Nanobody mutants against an archaeal DUF3795 protein

The target was a DUF3795 domain-containing protein, or possibly one domain of it, from a Candidatus Bathyarchaeota archaeon.

Target sequence: MADMDHSLLAPCGILCTLCVAYQGYTMKGTQRKHKCTGCRDYNKNCAFLKRDCEKLKENLVDYCIECIDFPCENLMRIDKRYREKYETSLIENLCEIQKIGATQFIEKQLERYKCPNCRETICMHTVKCYNCGYQLQS

Starting nanobody: QVQLVETGGGLVQPGGSLKLSCAASGSVSGIIYMGWYRQAPGKQRELVATMSRRGNFYSEDSVKGRFTISRDNAKNTVYLQMNSLKPEDTAVYYCNALVFLGSAEYYWGQGTQVTVSS

Backbone model:
Amino acid sequence: MADMDHSLLAPCGILCTLCVAYQGYTMKGTQRKHKCTGCRDYNKNCAFLKRDCEKLKENLVDYCIECIDFPCENLMRIDKRYREKYETSLIENLCEIQKIGATQFIEKQLERYKCPNCRETICMHTVKCYNCGYQLQS
Amino acid sequence: QVQLVETGGGLVQPGGSLKLSCAASGSVSGIIYMGWYRQAPGKQRELVATMSRRGNFYSEDSVKGRFTISRDNAKNTVYLQMNSLKPEDTAVYYCNALVFLGSAEYYWGQGTQVTVSS
């Protein structure tokens, strides 16, 4: 409980431990030579909000909900894609983080994505557990 | 609690125009965004356009250039100006809002029918 790593909670409201790239795979299932280390550090596949946002590059906000332009067009576009493809709203996540704090939000996310077979973390993008091979029907 | 009331639907010929309105009432200070979905018979509801309280917006490619979303903050109202209407735009159009007042919740209007037919 006290060992929760908040740095893996991205400014956009995604918990990076759920991400296919962080878990070390591509969307096609091939294993990556180099795992993503999180959106706050560096992440080619997930960091385009940070890449294209000066406020995030300059650490002027910690989460997108703190931005005076929240929700910006880029966040709204990605939020729509995530709602359609991954049953996840970035904007809802950001609201929940603000309501209950990062620690409780991370705990709820890990519970939602707990593998029923081996109790490791299911990937949100592929709905597969890479520890035991369990596949969730989306 | 937020209530959404759509107006402005109707029957138009192809190439025609309509302007939809959605007025929000109740606990409107928590509105993050409002927008429009549509649902044709036998199809799933799909997003048309959304606009935040601050004017940031997104619209689907299929309606870009033909549909324009706008808002009047004083009236807590969003509008959808629909030009160059096609038969495939025929659907029930629903107003939608995401509201954050301690928790994030979606609200929906009752819908307004838009029919594009000769």

The site comprised a target loop from Ile68 to Cys72 and neighboring, largely helical stretches extending to Lys99. Numbering is sequential along each chain, without an antibody scheme. All structures and binding changes were computed, not measured. The starting nanobody served as the first lead.

Mutant 1. Phe57→Tyr + Gly102→Pro. In the binder's CDR2, Phe57 grazed target Glu73 and Met76, while Gly102 in CDR3 grazed Lys99. Predicted binding strength seemed lower than for the current lead. Tyr57 made a backbone hydrogen bond to Glu73, and Pro102 stayed marginal. Proline may have constrained the loop unfavorably, but the contacts did not explain the loss.

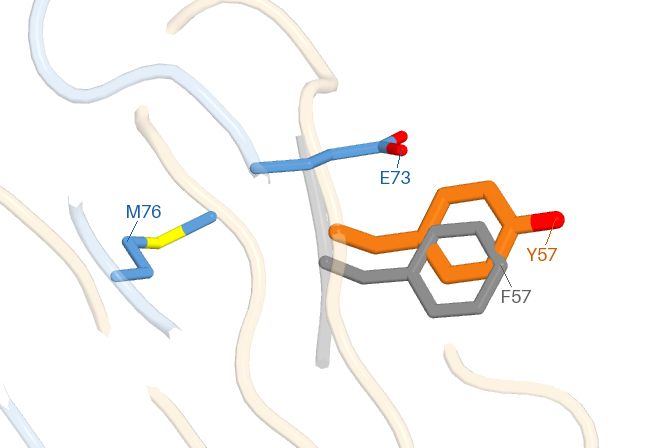
Phe57→Tyr beside target Glu73 and Met76, with the old side chain gray, the new one orange and target residues blue. These views use one predicted model apiece and draw its polar contacts as dashes; the discussion ignores those that don't recur across predictions.

Mutant 2. Thr50→Gln + Phe57→Tyr. Both CDR2 residues lightly touched target Met76, and Phe57 also brushed Glu73. As I read the prediction, the pair was a gain for binding. Gln50 packed against Met76 and hydrogen-bonded to Arg83, while Tyr57 remained peripheral. Glutamine's longer reach was a plausible cause, though neither mutation was tested alone. Both were carried forward.

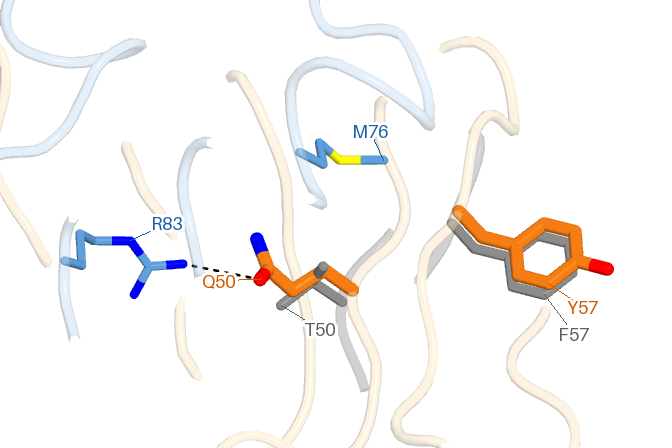
Thr50→Gln + Phe57→Tyr with target Met76 and Arg83.

Mutant 3. Tyr33→Phe + Phe100→Met. Tyr33 in CDR1 rested on target Ile91, and Phe100 in CDR3 on Cys95. The modelled association with the target was weaker than in the current lead. Both replacements kept those contacts, leaving no clear explanation. Losing the tyrosine hydroxyl near a partly polar surface was one possibility.

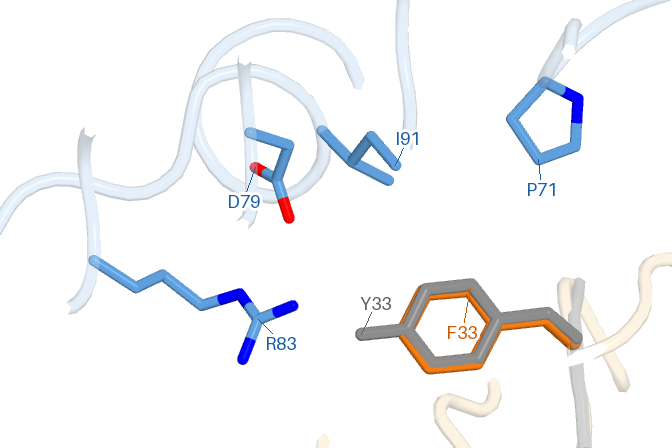
Tyr33→Phe with target Pro71, Asp79, Arg83 and Ile91.

Mutant 4. Ile32→Gln + Tyr33→Arg + Leu98→Ile. These CDR1 and CDR3 residues all packed against target Ile91, with Ile32 also covering Phe70 and Pro71. Predicted binding strength fell far below that of the current lead. The mutant could not be placed reliably on the target. Putting polar and charged groups against this hydrophobic patch probably hurt, although the three mutations were not separated.

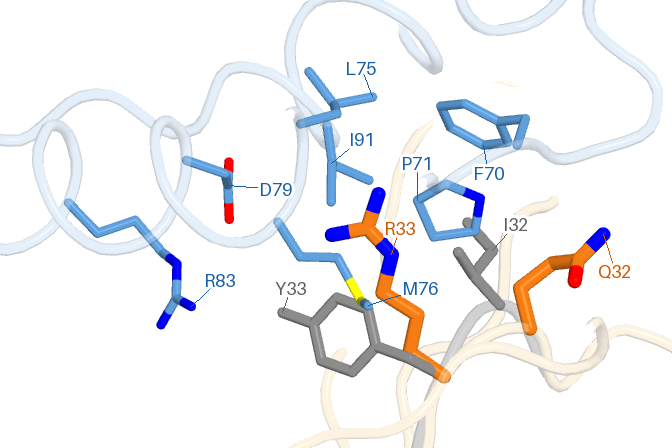
Ile32→Gln + Tyr33→Arg laid onto the lead's pose, near target Phe70, Pro71 and Ile91.

Mutant 5. Ser52→Leu. This small CDR2 residue sat against target Pro71. By my reading of the model, the mutation was a large loss for binding. No dependable binding mode emerged. Since nothing else was mutated, I inferred that the space beside Pro71 was too tight for leucine.

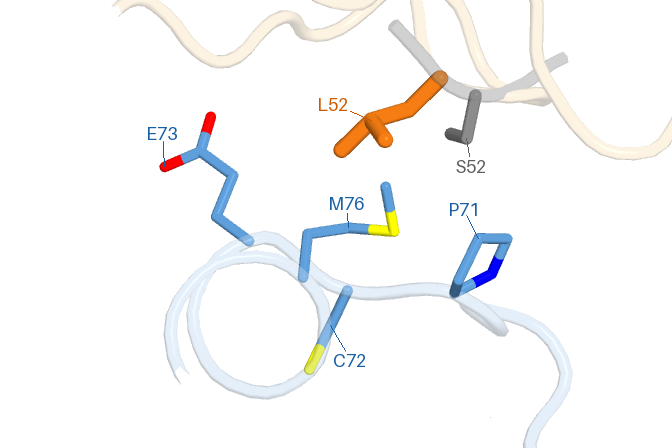
Ser52→Leu with target Pro71, Cys72, Glu73 and Met76.

Mutant 6. Phe100→Asn. The CDR3 ring lay against target Cys95. In this mutant, the computed association was stronger than in the current lead. Asn100 kept the Cys95 contact, so the contacts alone did not explain the gain. A compact amide may have suited a spot bordered by polar target Gln98. Asn100 was carried forward.

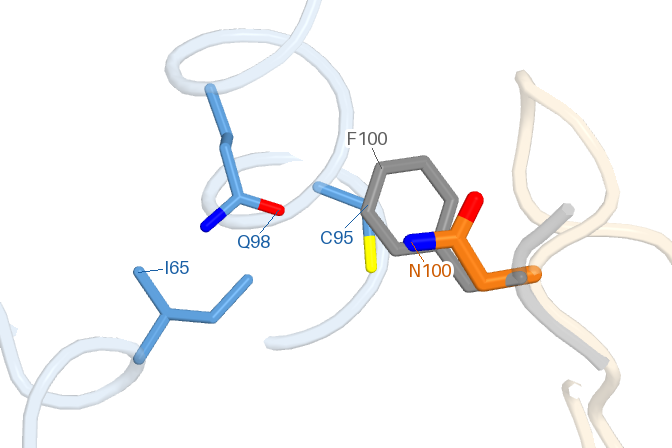
Phe100→Asn with target Ile65, Cys95 and Gln98.

Mutant 7. Gln50→Ile + Asn56→Val + Ser103→Gln. In CDR2, Gln50 packed against target Met76, while Asn56 hydrogen-bonded to the backbone of Asp69 and Pro71 and touched Cys72. Ser103 in CDR3 skimmed Lys99. Predicted binding strength appeared far lower than for the current lead, and the mutant's placement was uncertain. Valine's side chain cannot form asparagine's hydrogen bonds, making it a suspect, but any of the mutations could have contributed.

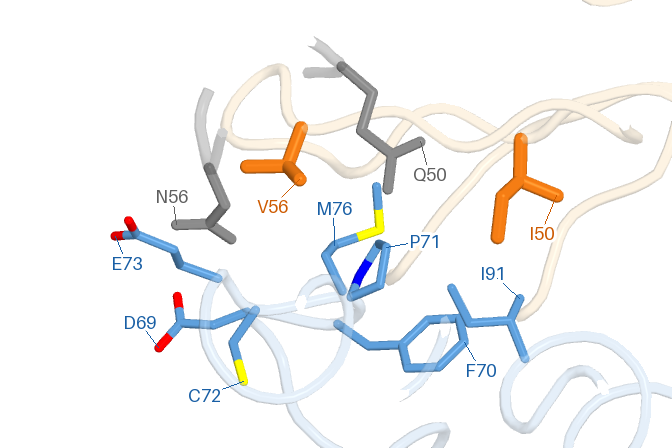
Gln50→Ile + Asn56→Val near target Asp69, Pro71, Cys72 and Met76.

Mutant 8. Ser52→Tyr + Asn100→Ile. Ser52 contacted target Pro71, and Asn100 contacted Cys95. I read the prediction as a large loss for binding. The model found no trustworthy arrangement of the complex. Crowding at position 52 would fit the leucine result, though removing the amide at 100 may have added to the cost.

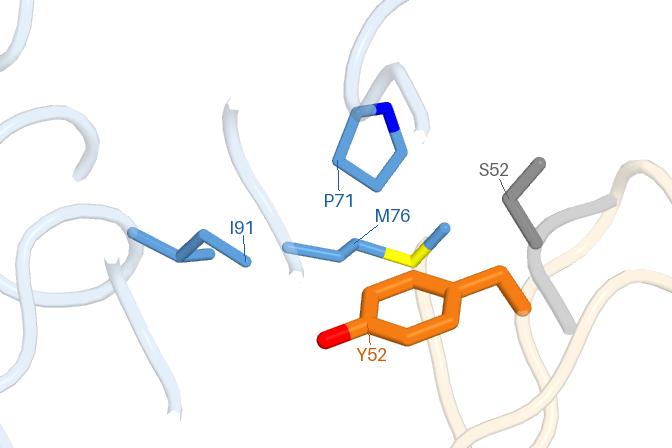
Ser52→Tyr with target Pro71, Met76 and Ile91.

Mutant 9. Tyr33→Asp. In the current lead, this CDR1 ring packed against target Met76 and Ile91. The mutant's modelled hold on the target was much weaker, with no well-defined binding mode. Aspartate probably gave up the ring's packing while placing a charge beside hydrophobic side chains and near target Asp79.

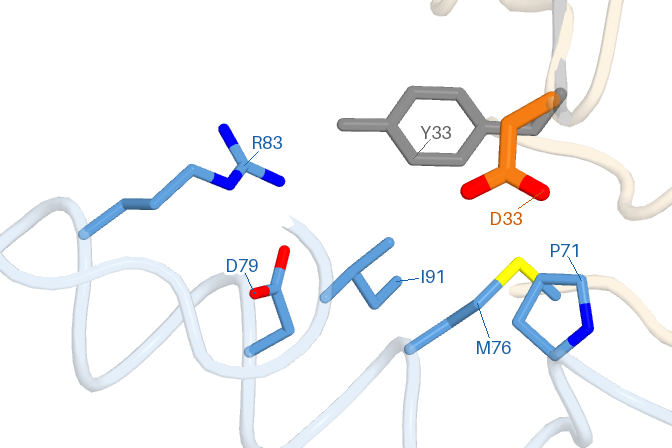
Tyr33→Asp laid onto the lead's pose, near target Met76, Asp79, Arg83 and Ile91.

Mutant 10. Ser103→Gly + Ala104→Pro + Glu105→Asp. Along CDR3, Ser103 brushed target Lys99, Ala104 packed against Glu92 and Cys95, and Glu105 had no lasting contact. Predicted binding strength seemed higher than for the current lead. Local contacts were unchanged. Elsewhere, binder Asn56 added a hydrogen bond to Asp69, Gln50 recovered its intermittent bond to Arg83, and Ile32 regained packing against Phe70. A reshaped loop may have seated the nanobody better, though no single mutation could be credited. All three were carried forward.

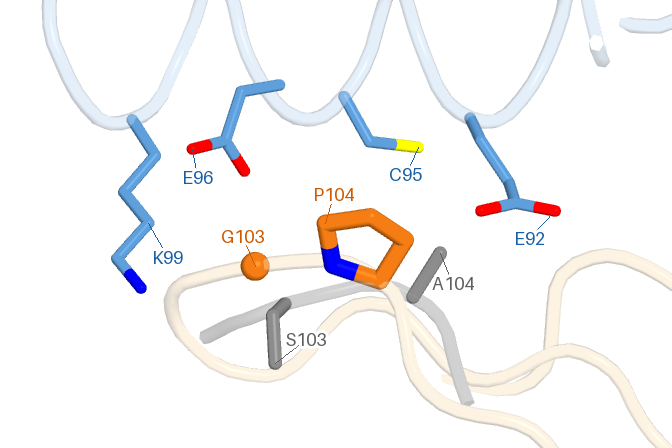
Ser103→Gly + Ala104→Pro with target Glu92, Cys95, Glu96 and Lys99.

Mutant 11. Pro104→Arg + Tyr106→Val. In CDR3, Pro104 lay against target Glu92 and Cys95, and Tyr106 both packed against and hydrogen-bonded to Glu92. To my eye, the model showed a large loss for binding. It could not position the mutant with confidence. Arginine may have been too bulky despite the nearby acid, and valine lacked tyrosine's reach and hydroxyl.

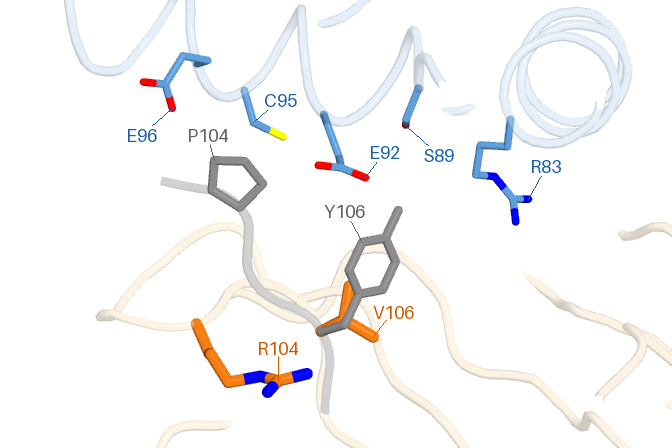
Pro104→Arg + Tyr106→Val laid onto the lead's pose, near target Glu92, Cys95 and Glu96.

Mutant 12. Asn56→Arg. Asn56 hydrogen-bonded to target Asp69 and to the backbone of Asp69 and Pro71, and packed against Cys72 and Glu73. The computed association was weaker than in the current lead. Arg56 formed a salt bridge with Asp69 and still touched Cys72, but the backbone bonds disappeared. So did the hydrogen bonds from binder Gln50 to Arg83 and Tyr58 to Lys80, and Arg54's packing against Asp69. Charge pairing apparently could not replace the short amide's fit.

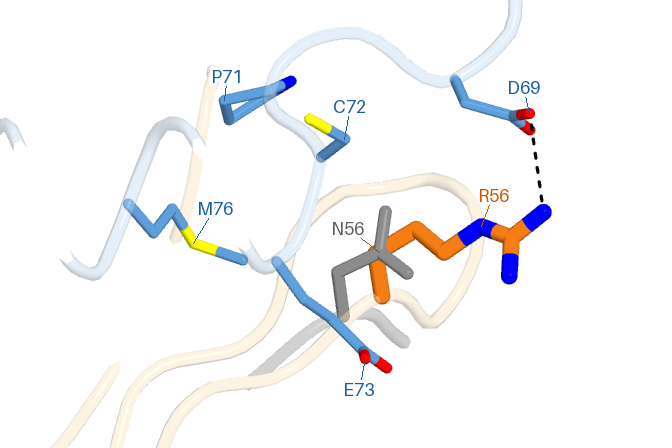
Asn56→Arg with target Asp69, Pro71, Cys72 and Glu73.

Mutant 13. Asn56→Tyr + Tyr106→Phe. Asn56 hydrogen-bonded to the target loop, and Tyr106 to Glu92. Predicted binding strength was far lower than for the current lead. Tyr56 and Phe106 only packed, against Glu73 and Glu92 respectively. Binder Arg54 lost its hold on Ile68, and Gly102 its backbone bond to Lys99. Meanwhile, Tyr33 and Ser52 picked up Met76, and Arg53 bonded to the Phe70 backbone. These new contacts seemingly could not offset the lost hydrogen bonds.

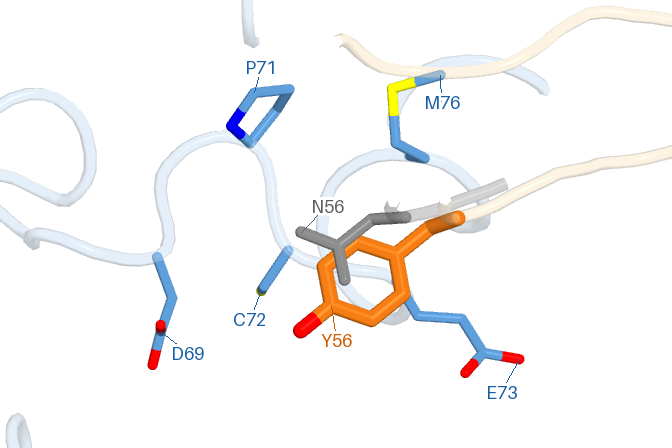
Asn56→Tyr with target Asp69, Pro71, Cys72 and Glu73.

Mutant 14. Tyr33→Met + Gly55→Asn + Tyr106→His. Tyr33 rested on target Ile91, Gly55 in CDR2 grazed Glu73, and Tyr106 packed and bonded at Glu92. I took the prediction as a large loss for binding. Met33 contacted Met76 and Ile91, Asn55 had no stable partner, and His106 kept the hydrogen bond without the packing. Binder Ile32 came away from Pro71 and Ile91, and Arg54 lost its salt bridge to Asp69. The interface appeared to loosen, with no one mutation clearly responsible.

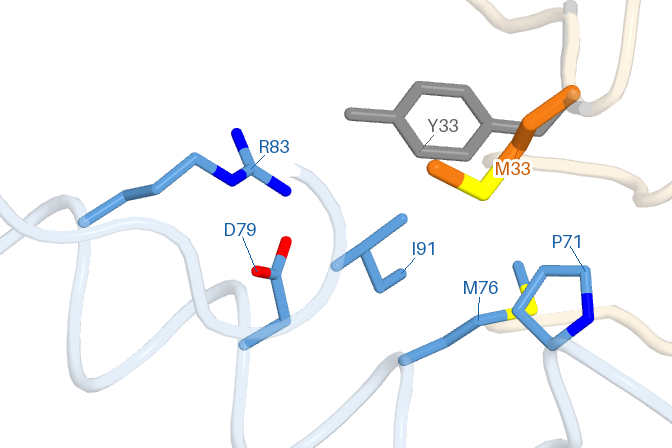
Tyr33→Met with target Pro71, Met76, Arg83 and Ile91.

Mutant 15. Arg54→Lys + Tyr58→Arg + Tyr106→Phe. In CDR2, Arg54 packed against target Ile68 and Asp69, bonding to the former's backbone and forming a salt bridge with the latter. Tyr58 packed and hydrogen-bonded at Lys80, as Tyr106 did at Glu92. The modelled association was much weaker than in the current lead, and no reliable complex emerged. Lysine offers fewer hydrogen-bond donors, Arg58 may have been repelled by Lys80, and Phe106 lacked the hydroxyl. Their effects could not be separated.

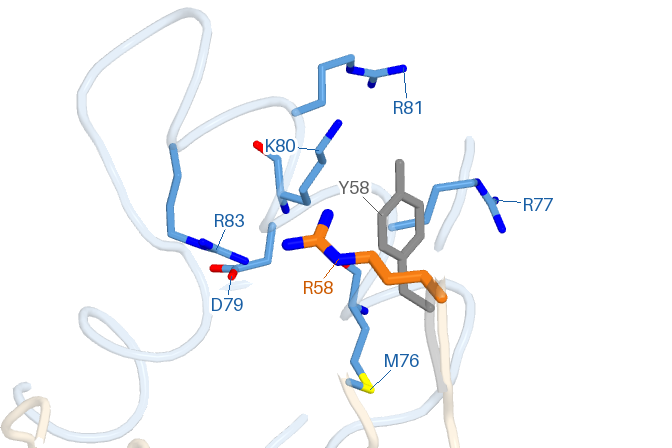
Tyr58→Arg laid onto the lead's pose, near target Arg77, Lys80, Arg81 and Arg83.

The best design overall was mutant 10, carrying Thr50→Gln + Phe57→Tyr + Phe100→Asn + Ser103→Gly + Ala104→Pro + Glu105→Asp. It was predicted to bind far better than the starting nanobody, with a confidently modelled interface.

Final sequence: QVQLVETGGGLVQPGGSLKLSCAASGSVSGIIYMGWYRQAPGKQRELVAQMSRRGNYYSEDSVKGRFTISRDNAKNTVYLQMNSLKPEDTAVYYCNALVNLGGPDYYWGQGTQVTVSS

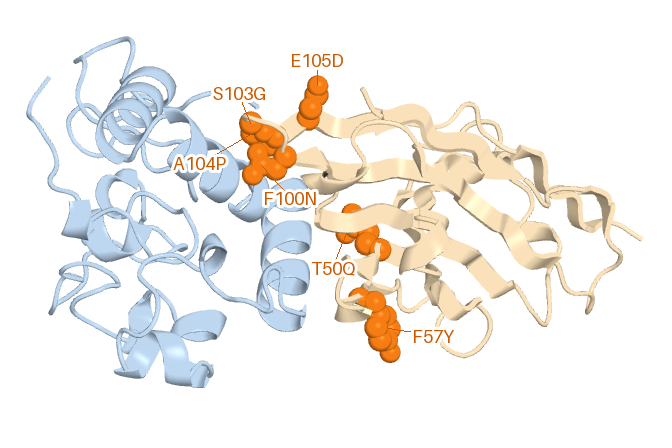
The final complex, with the target pale blue, the binder pale orange and side chains that differ from the start as orange spheres.

The predictions favored hydrophobic cover for target Phe70, Pro71 and Ile91, supplied by binder Ile32, Tyr33 and Leu98. Along the target loop, they favored small Ser52, the backbone-binding amide of Asn56, and Arg54 paired with Asp69. Gln50 reached target Met76 and Arg83, while Tyr58 met Lys80. The unmutated framework helped, with Tyr37 at Arg83 and Leu47 and Glu60 at Lys80, although Glu60 also lay near the like-charged Glu84.

In CDR3, the predictions favored polar Asn100, which in the final model touched target Cys95 and hydrogen-bonded to Gln98. Gly102 bonded to Lys99 through its backbone, compact Pro104 lay against Glu92 and Cys95, and Tyr106 offered Glu92 both ring and hydroxyl. Single mutations argued most directly against bulk at binder position 52, an acid at 33 and a long cation at 56. Combined mutations suggested, less firmly, avoiding polar groups at 32 and keeping Arg54, Tyr58 and Tyr106 intact.